Side-chain swaps in a nanobody against an acyl carrier protein

The target was an acyl carrier protein from Actinomycetes, one of a family of small proteins that ferry growing acyl chains between enzymes. The site was a mostly helical surface with adjoining loops, mixing hydrophobic and acidic residues. The structures and binding effects described here, however plausible, are only computed predictions and were not measured.

Target sequence: MTQVMSNRMNELREVVAEVLEVEPEEITETSHFVDDHDADSLRAIEILARLEKMYKIEIPQTELPKMENLRAVHDVVKQYAGWQD

Starting nanobody: EVQLVESGGGLVQPGGSLRLSCAASGFDFDYSDMSWVRQAPGKGLEWVAVIYFFGGKKDYVDSVKGRFTISRDNAKKSLYLQMNSLRAEDTAVYYCARKEFTLRGGEIYEDEVRGQGTLVTVSS

Structure prediction before any mutation:
Amino acid sequence: MTQVMSNRMNELREVVAEVLEVEPEEITETSHFVDDHDADSLRAIEILARLEKMYKIEIPQTELPKMENLRAVHDVVKQYAGWQD
Amino acid sequence: EVQLVESGGGLVQPGGSLRLSCAASGFDFDYSDMSWVRQAPGKGLEWVAVIYFFGGKKDYVDSVKGRFTISRDNAKKSLYLQMNSLRAEDTAVYYCARKEFTLRGGEIYEDEVRGQGTLVTVSS
């Protein structure tokens, strides 16, 4: 993982942690937002809204079911923001 | 046009079981939170159970935990409530409800629709 990828992962972790009302250290790349962090549908769409605003992108709501952990969030944002490795 | 049509209600003895169904149309069922609410005679609406579109998380009011199971079949656009060990206090009209969130211009909008209900009577 490059330094740019690590910084972007940390940005995503902070956003997700803030929305889910947990400490960033509780969120790993694979921890499950629903099972491990008690996320519901409103929290999921709040995450989507924050990411769209932060990166000035549009992510279809049909992508939400994929966004179950931080790694999946990263992959979706990478796709729509055009991030390069 | 949004439609929610409940069925499966009826008369049942205490300790019995019923399975309620809700056929949904006219909206993106897969991306809606679905719930059951009920209204006992002479009382207000009581939330009973919800199944979230995100991750399939389920929640129940304490009085039905362990007896009722909410479920959904997105392919059939259907919501279900399996009611076991029924009690007289479960007598009510049961409504299917949809809550939909939309994101527009950075704002989250919430819309809720309720069906016409199906009557469940638990009596000896």

Numbering runs sequentially along each chain, without an antibody scheme, and every swap was in the binder. At the start, Y31 in CDR1 rested on target T62 and P65, while binder D33 hydrogen-bonded to target S41. In CDR2, Y52, F53 and F54 gathered around target D40 and S41, and K57 paired with target D38. In CDR3, F101, L103 and I108 surrounded target I45. Each variant was made from, and compared with, the best design so far, called the baseline.

The first variant combined Y31W with Y52R and was expected to be a far weaker binder. The tyrosines had lain against target T62, P65 and D40, and without them the nanobody could not be placed reliably. Arginine might seem a natural partner for that aspartate, but its effect could not be separated from that of the bulkier tryptophan.

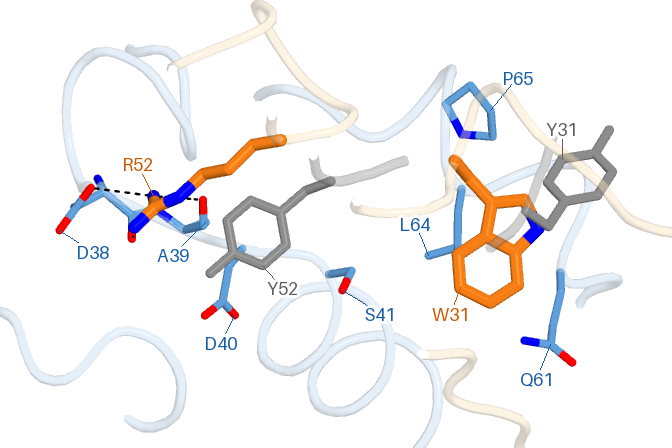
Y31W and Y52R near target D40, S41 and P65, with old side chains in gray, new ones in orange and target residues in blue. Only one of the repeated predictions is pictured each time, with dashes for its possible hydrogen bonds; the description keeps to bonds found in a majority of the models.

Pairing G55A with I108V was predicted to diminish binding sharply. Binder G55 had only grazed target V34, whereas I108 had covered target I45 and E46. Although these swaps merely added one methyl group and removed another, no dependable complex emerged to show which mattered.

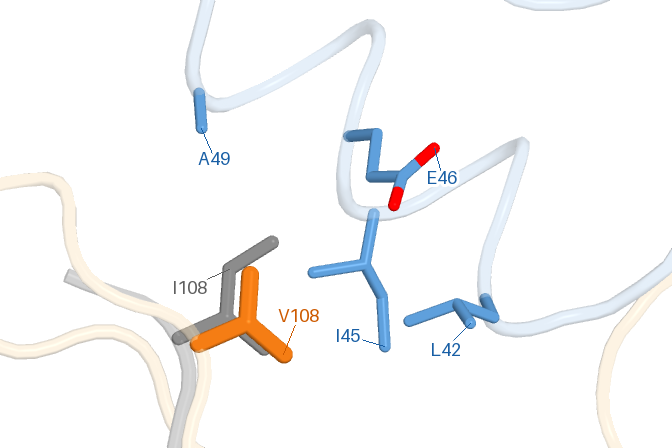
I108V beside target L42, I45, E46 and A49.

K57R, in CDR2, was expected to enhance affinity. Arginine kept the lysine's contact with target V34 and its salt bridge and backbone hydrogen bond to target D38. It also packed against that aspartate and bonded to the backbone of target A39, probably because its broad guanidinium group can serve several acceptors at once. This variant became the baseline.

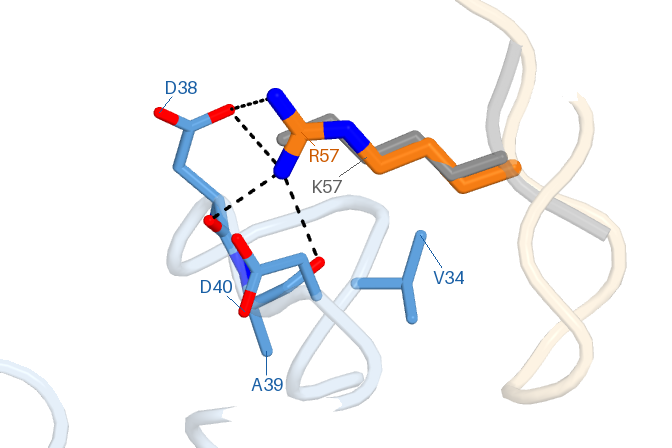
K57R with target V34, D38, A39 and D40.

Together, D33T and Y52D were predicted to be very harmful. The original residues had hydrogen-bonded to target S41 and leaned on target D40, respectively, and the variant had no clear binding mode. Placing a new carboxylate near target D40 may have caused repulsion, though either swap could have been responsible.

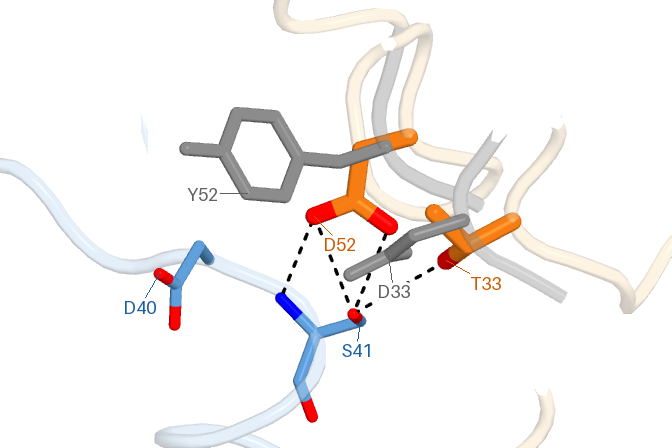
Y52D and D33T near target D40 and S41.

When D33T was combined with L103Y instead, the pair was expected to reduce affinity greatly. Besides replacing the hydrogen-bond partner of target S41, this put a large ring where leucine had fitted against target L48 and A49. The resulting model was too uncertain to assign blame.

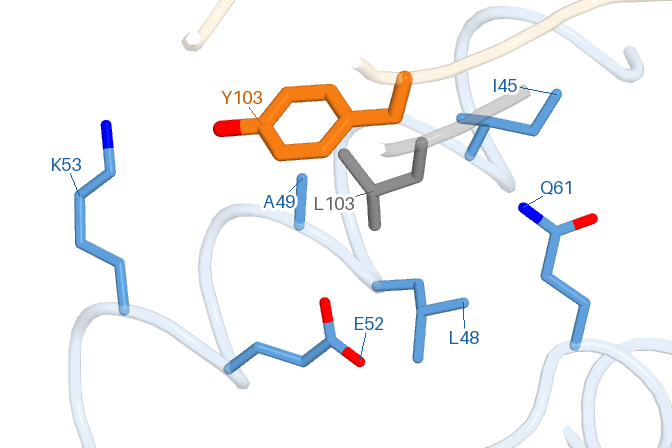
L103Y among target I45, L48, A49 and E52.

F53N, on its own, was expected to hurt badly. This CDR2 phenylalanine had nestled against target S41, I45 and L64, with a backbone hydrogen bond to the serine. With asparagine no convincing arrangement was found, suggesting that a small polar group could not replace the ring's hydrophobic packing.

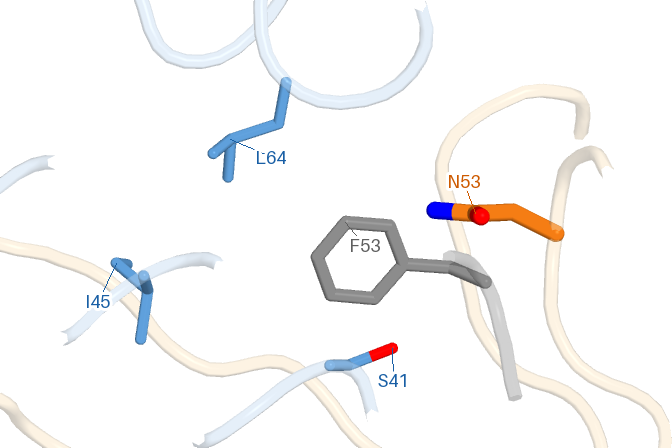
F53N beside target S41, I45 and L64.

At the same position, F53I was predicted to diminish binding. The nanobody shifted, and the isoleucine met target V34 and D40 instead. Binder F54 lost its contacts with target D40 and S41, including a backbone hydrogen bond. Binder Y31 gained target L64, and binder D33 bonded to the backbone of target S41 but came close to the like charge of target D40. Hydrophobicity alone apparently could not preserve the original fit.

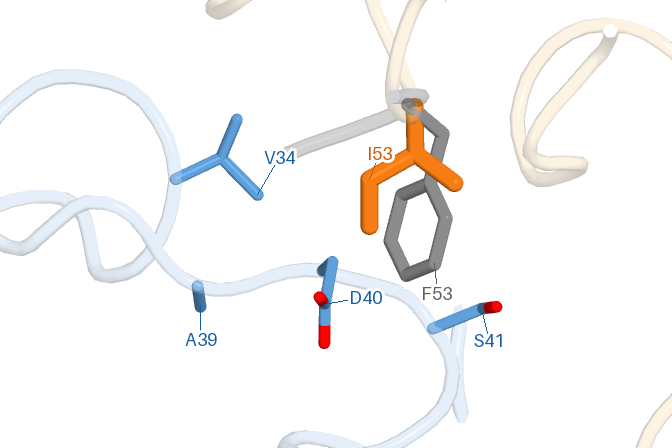
F53I near target V34, D40 and S41, with the old binder laid onto the new pose.

The F53V variant was expected to be a much weaker binder. Valine is shorter still than isoleucine and presumably could not span the space between target I45 and L64, although there was no trustworthy structure to confirm this. The baseline kept its phenylalanine.

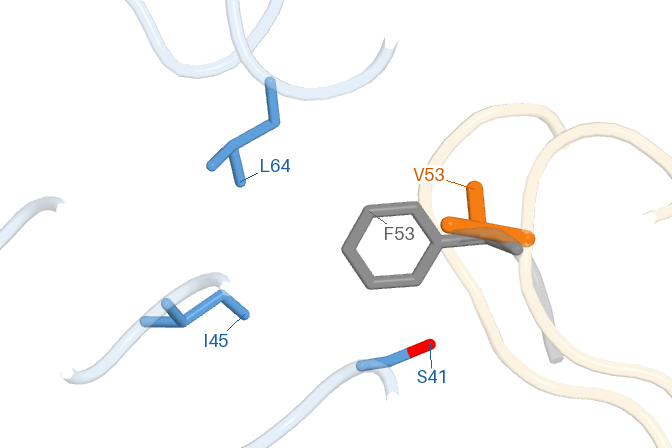
F53V laid onto the earlier design's pose, with target S41, I45 and L64.

In CDR3, F101Y and L103I together were predicted to boost binding. Tyrosine retained the ring's contacts with target L42 and I45, while isoleucine reached target I45 as well as L48 and A49, which the baseline leucine had touched. Elsewhere, binder Y52 picked up target S41, and binder I108 traded target L42 for A49. A closer fit along the helix seemed likely, but neither swap could be credited alone. Both were carried forward.

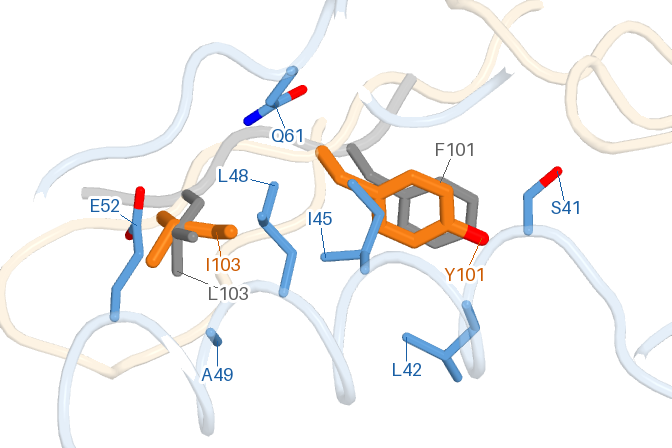
F101Y and L103I against target L42, I45, L48 and A49.

D33K with I103N was expected to hurt severely. One swap reversed the charge beside target S41, and the other put a polar amide where isoleucine had covered target I45, L48 and A49. Either might explain why the nanobody no longer had a well-defined placement.

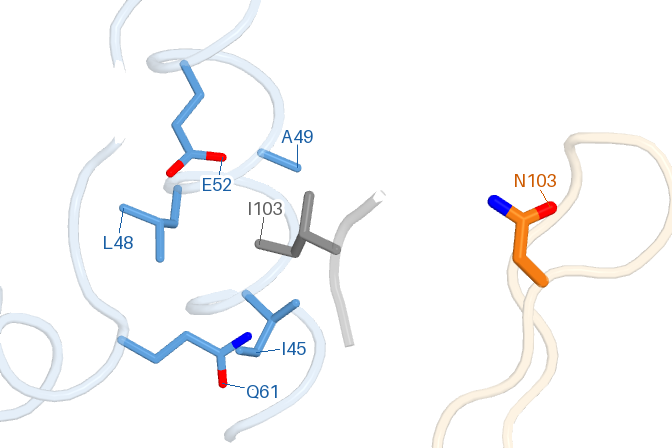
I103N laid onto the earlier design's pose, near target I45, L48 and A49.

The single swap D33Q was predicted to be very harmful. It gave no reliable complex, showing that a change at this position was enough by itself. Glutamine can form hydrogen bonds too, so the interaction with target S41 probably depended on aspartate's shorter reach, its charge, or both.

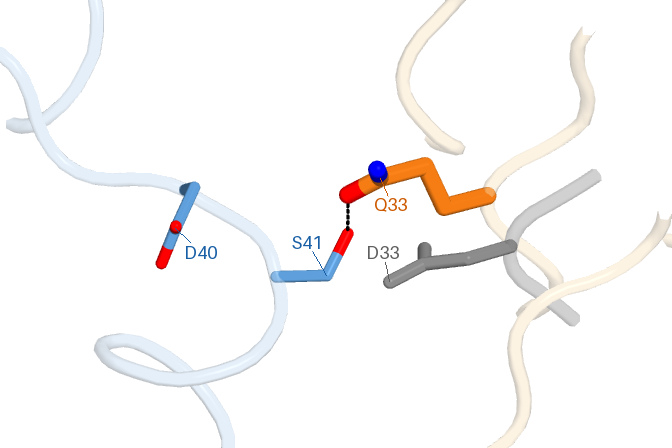
D33Q beside target D40 and S41.

Y31L, in CDR1, was expected to help. Leucine held on to target T62 and P65 and added a contact with target Q61. A branched aliphatic side chain may have followed this helical surface better than a flat ring, and the swap joined the baseline.

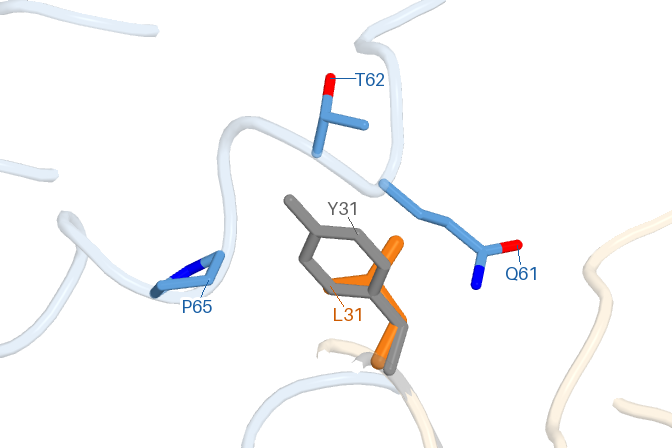
Y31L with target Q61, T62 and P65.

Combining R57K with E110S was predicted to be harmless, though without benefit. Lysine preserved the salt bridge and hydrogen bond to target D38 and the contact with target D40, but gave up target V34 and A39. In CDR3, E110 had only brushed target L42, and serine made no lasting contact. The baseline stayed as it was.

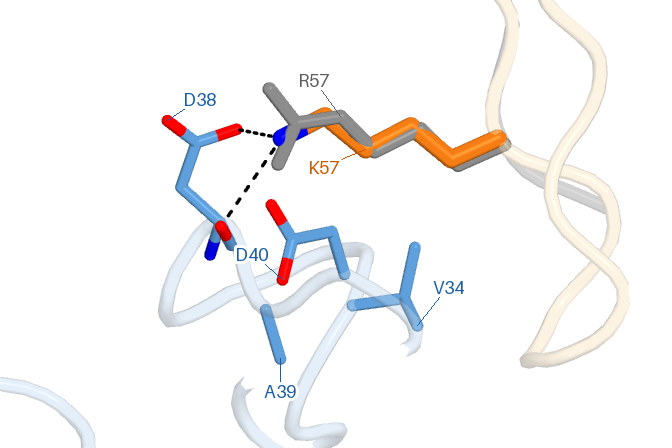
R57K, from the double swap, near target V34, D38, A39 and D40.

R57K alone was expected to leave affinity about the same. The bonds to target D38 survived while the contacts with target V34, A39 and D40 disappeared. Binder I103 gained a backbone hydrogen bond to target Q61, and binder F54 lost target E68. Arginine was retained, but its earlier advantage did not reappear in this background, for reasons the contacts left unclear.

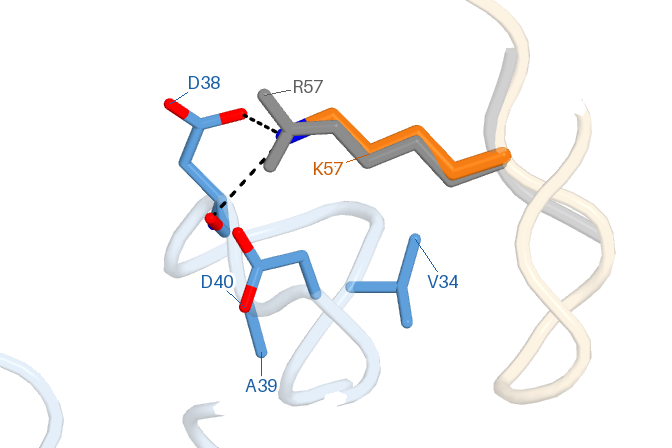
R57K alone, with target V34, D38, A39 and D40.

A variant carrying D33Y and R57N was expected to be a far weaker binder. It replaced the aspartate facing target S41 with a bulky ring and removed the positive charge facing target D38. No credible binding mode remained. Given D33Q, losing the aspartate might have sufficed, so little could be said about the asparagine.

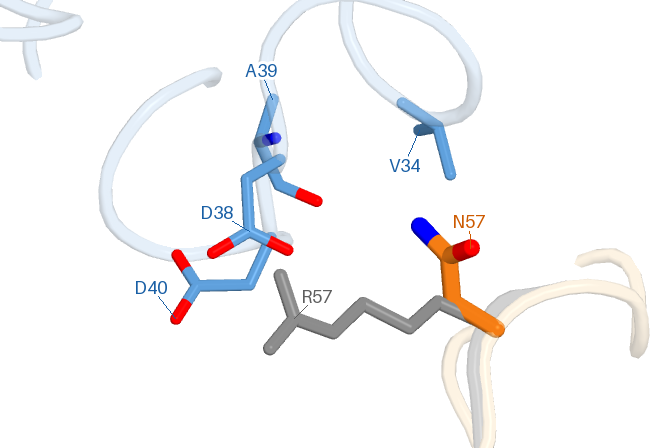
R57N laid onto the earlier design's pose, beside target V34, D38 and A39.

The CDR3 pair I103Y and I108L was predicted to diminish binding greatly. Tyrosine touched target A49 but no longer I45 or L48, and leucine left target I45, E46 and A49 for L42. Binder Y101 also lost its backbone hydrogen bond to target Q61. The loop seemed to have loosened its grip on the helix, with neither new side chain reaching target I45.

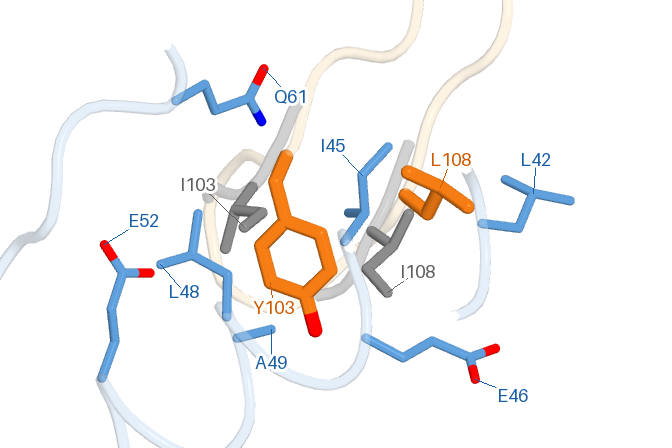
I103Y and I108L around target L42, I45, L48 and A49.

I103M was expected neither to help nor to hurt. Methionine kept target I45 and A49 but missed L48, while binder Y101 gained a contact with target S41. A flexible hydrophobic chain appeared acceptable here, though isoleucine remained in the baseline.

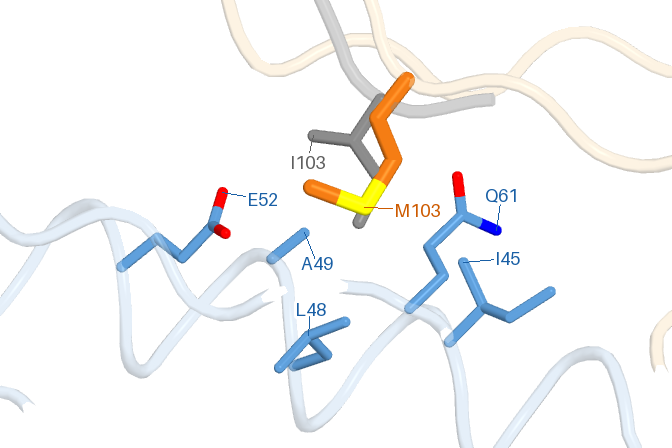
I103M beside target I45, L48 and A49.

G55F, in CDR2, was expected to enhance affinity. Where glycine had scarcely reached target V34 and E68, the ring lay against target H32, V34, P65, M67 and E68. Its binder neighbor F54 gained target A39 while releasing target L64 and E68. Filling this largely unused patch probably outweighed those losses, and the swap was kept. The outcome of G55A with I108V had therefore not meant that glycine was essential.

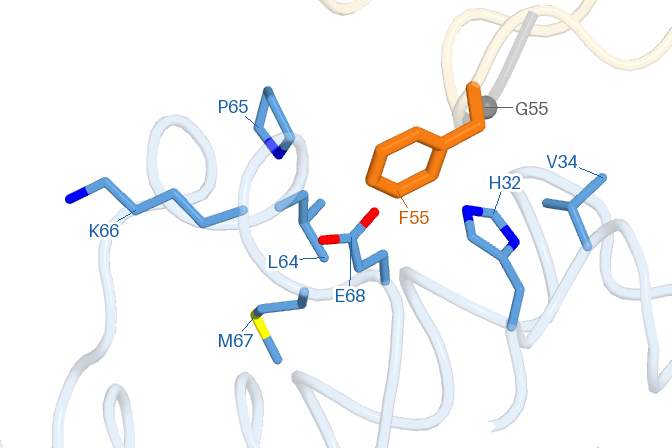
G55F among target H32, V34, P65, M67 and E68.

The best design overall carried Y31L, G55F, K57R, F101Y and L103I. It was expected to be a much stronger binder than the starting nanobody, and its interface was modelled with confidence.

Final nanobody: EVQLVESGGGLVQPGGSLRLSCAASGFDFDLSDMSWVRQAPGKGLEWVAVIYFFFGRKDYVDSVKGRFTISRDNAKKSLYLQMNSLRAEDTAVYYCARKEYTIRGGEIYEDEVRGQGTLVTVSS

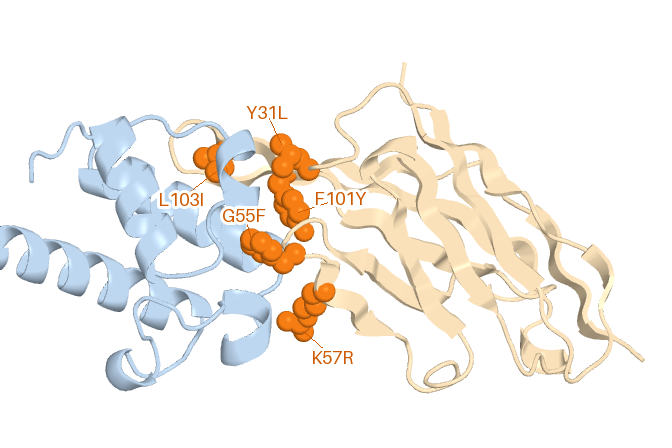
The final complex, with the target in pale blue, the binder in pale orange and side chains that differ from the start as orange spheres.

Taken together, the predictions favored a binder anchored around target S41 by aspartate at 33 and phenylalanine at 53. Binder Y52 and F54 also lined that region, although neither was tested alone. Around this core, the models preferred leucine at 31 against target Q61, T62 and P65, and a large hydrophobic ring at 55 between target V34 and M67. A positive side chain at 57 suited target D38, with arginine matching or beating lysine. On the helix bearing target I45, the favored combination was tyrosine at 101, isoleucine or methionine at 103, and isoleucine at 108.

The predictions argued most directly against replacing binder D33 or putting a smaller aliphatic or polar residue at 53. Charged residues at 52, tyrosine or asparagine at 103, and valine or leucine at 108 also looked worth avoiding, but that evidence came only from paired swaps.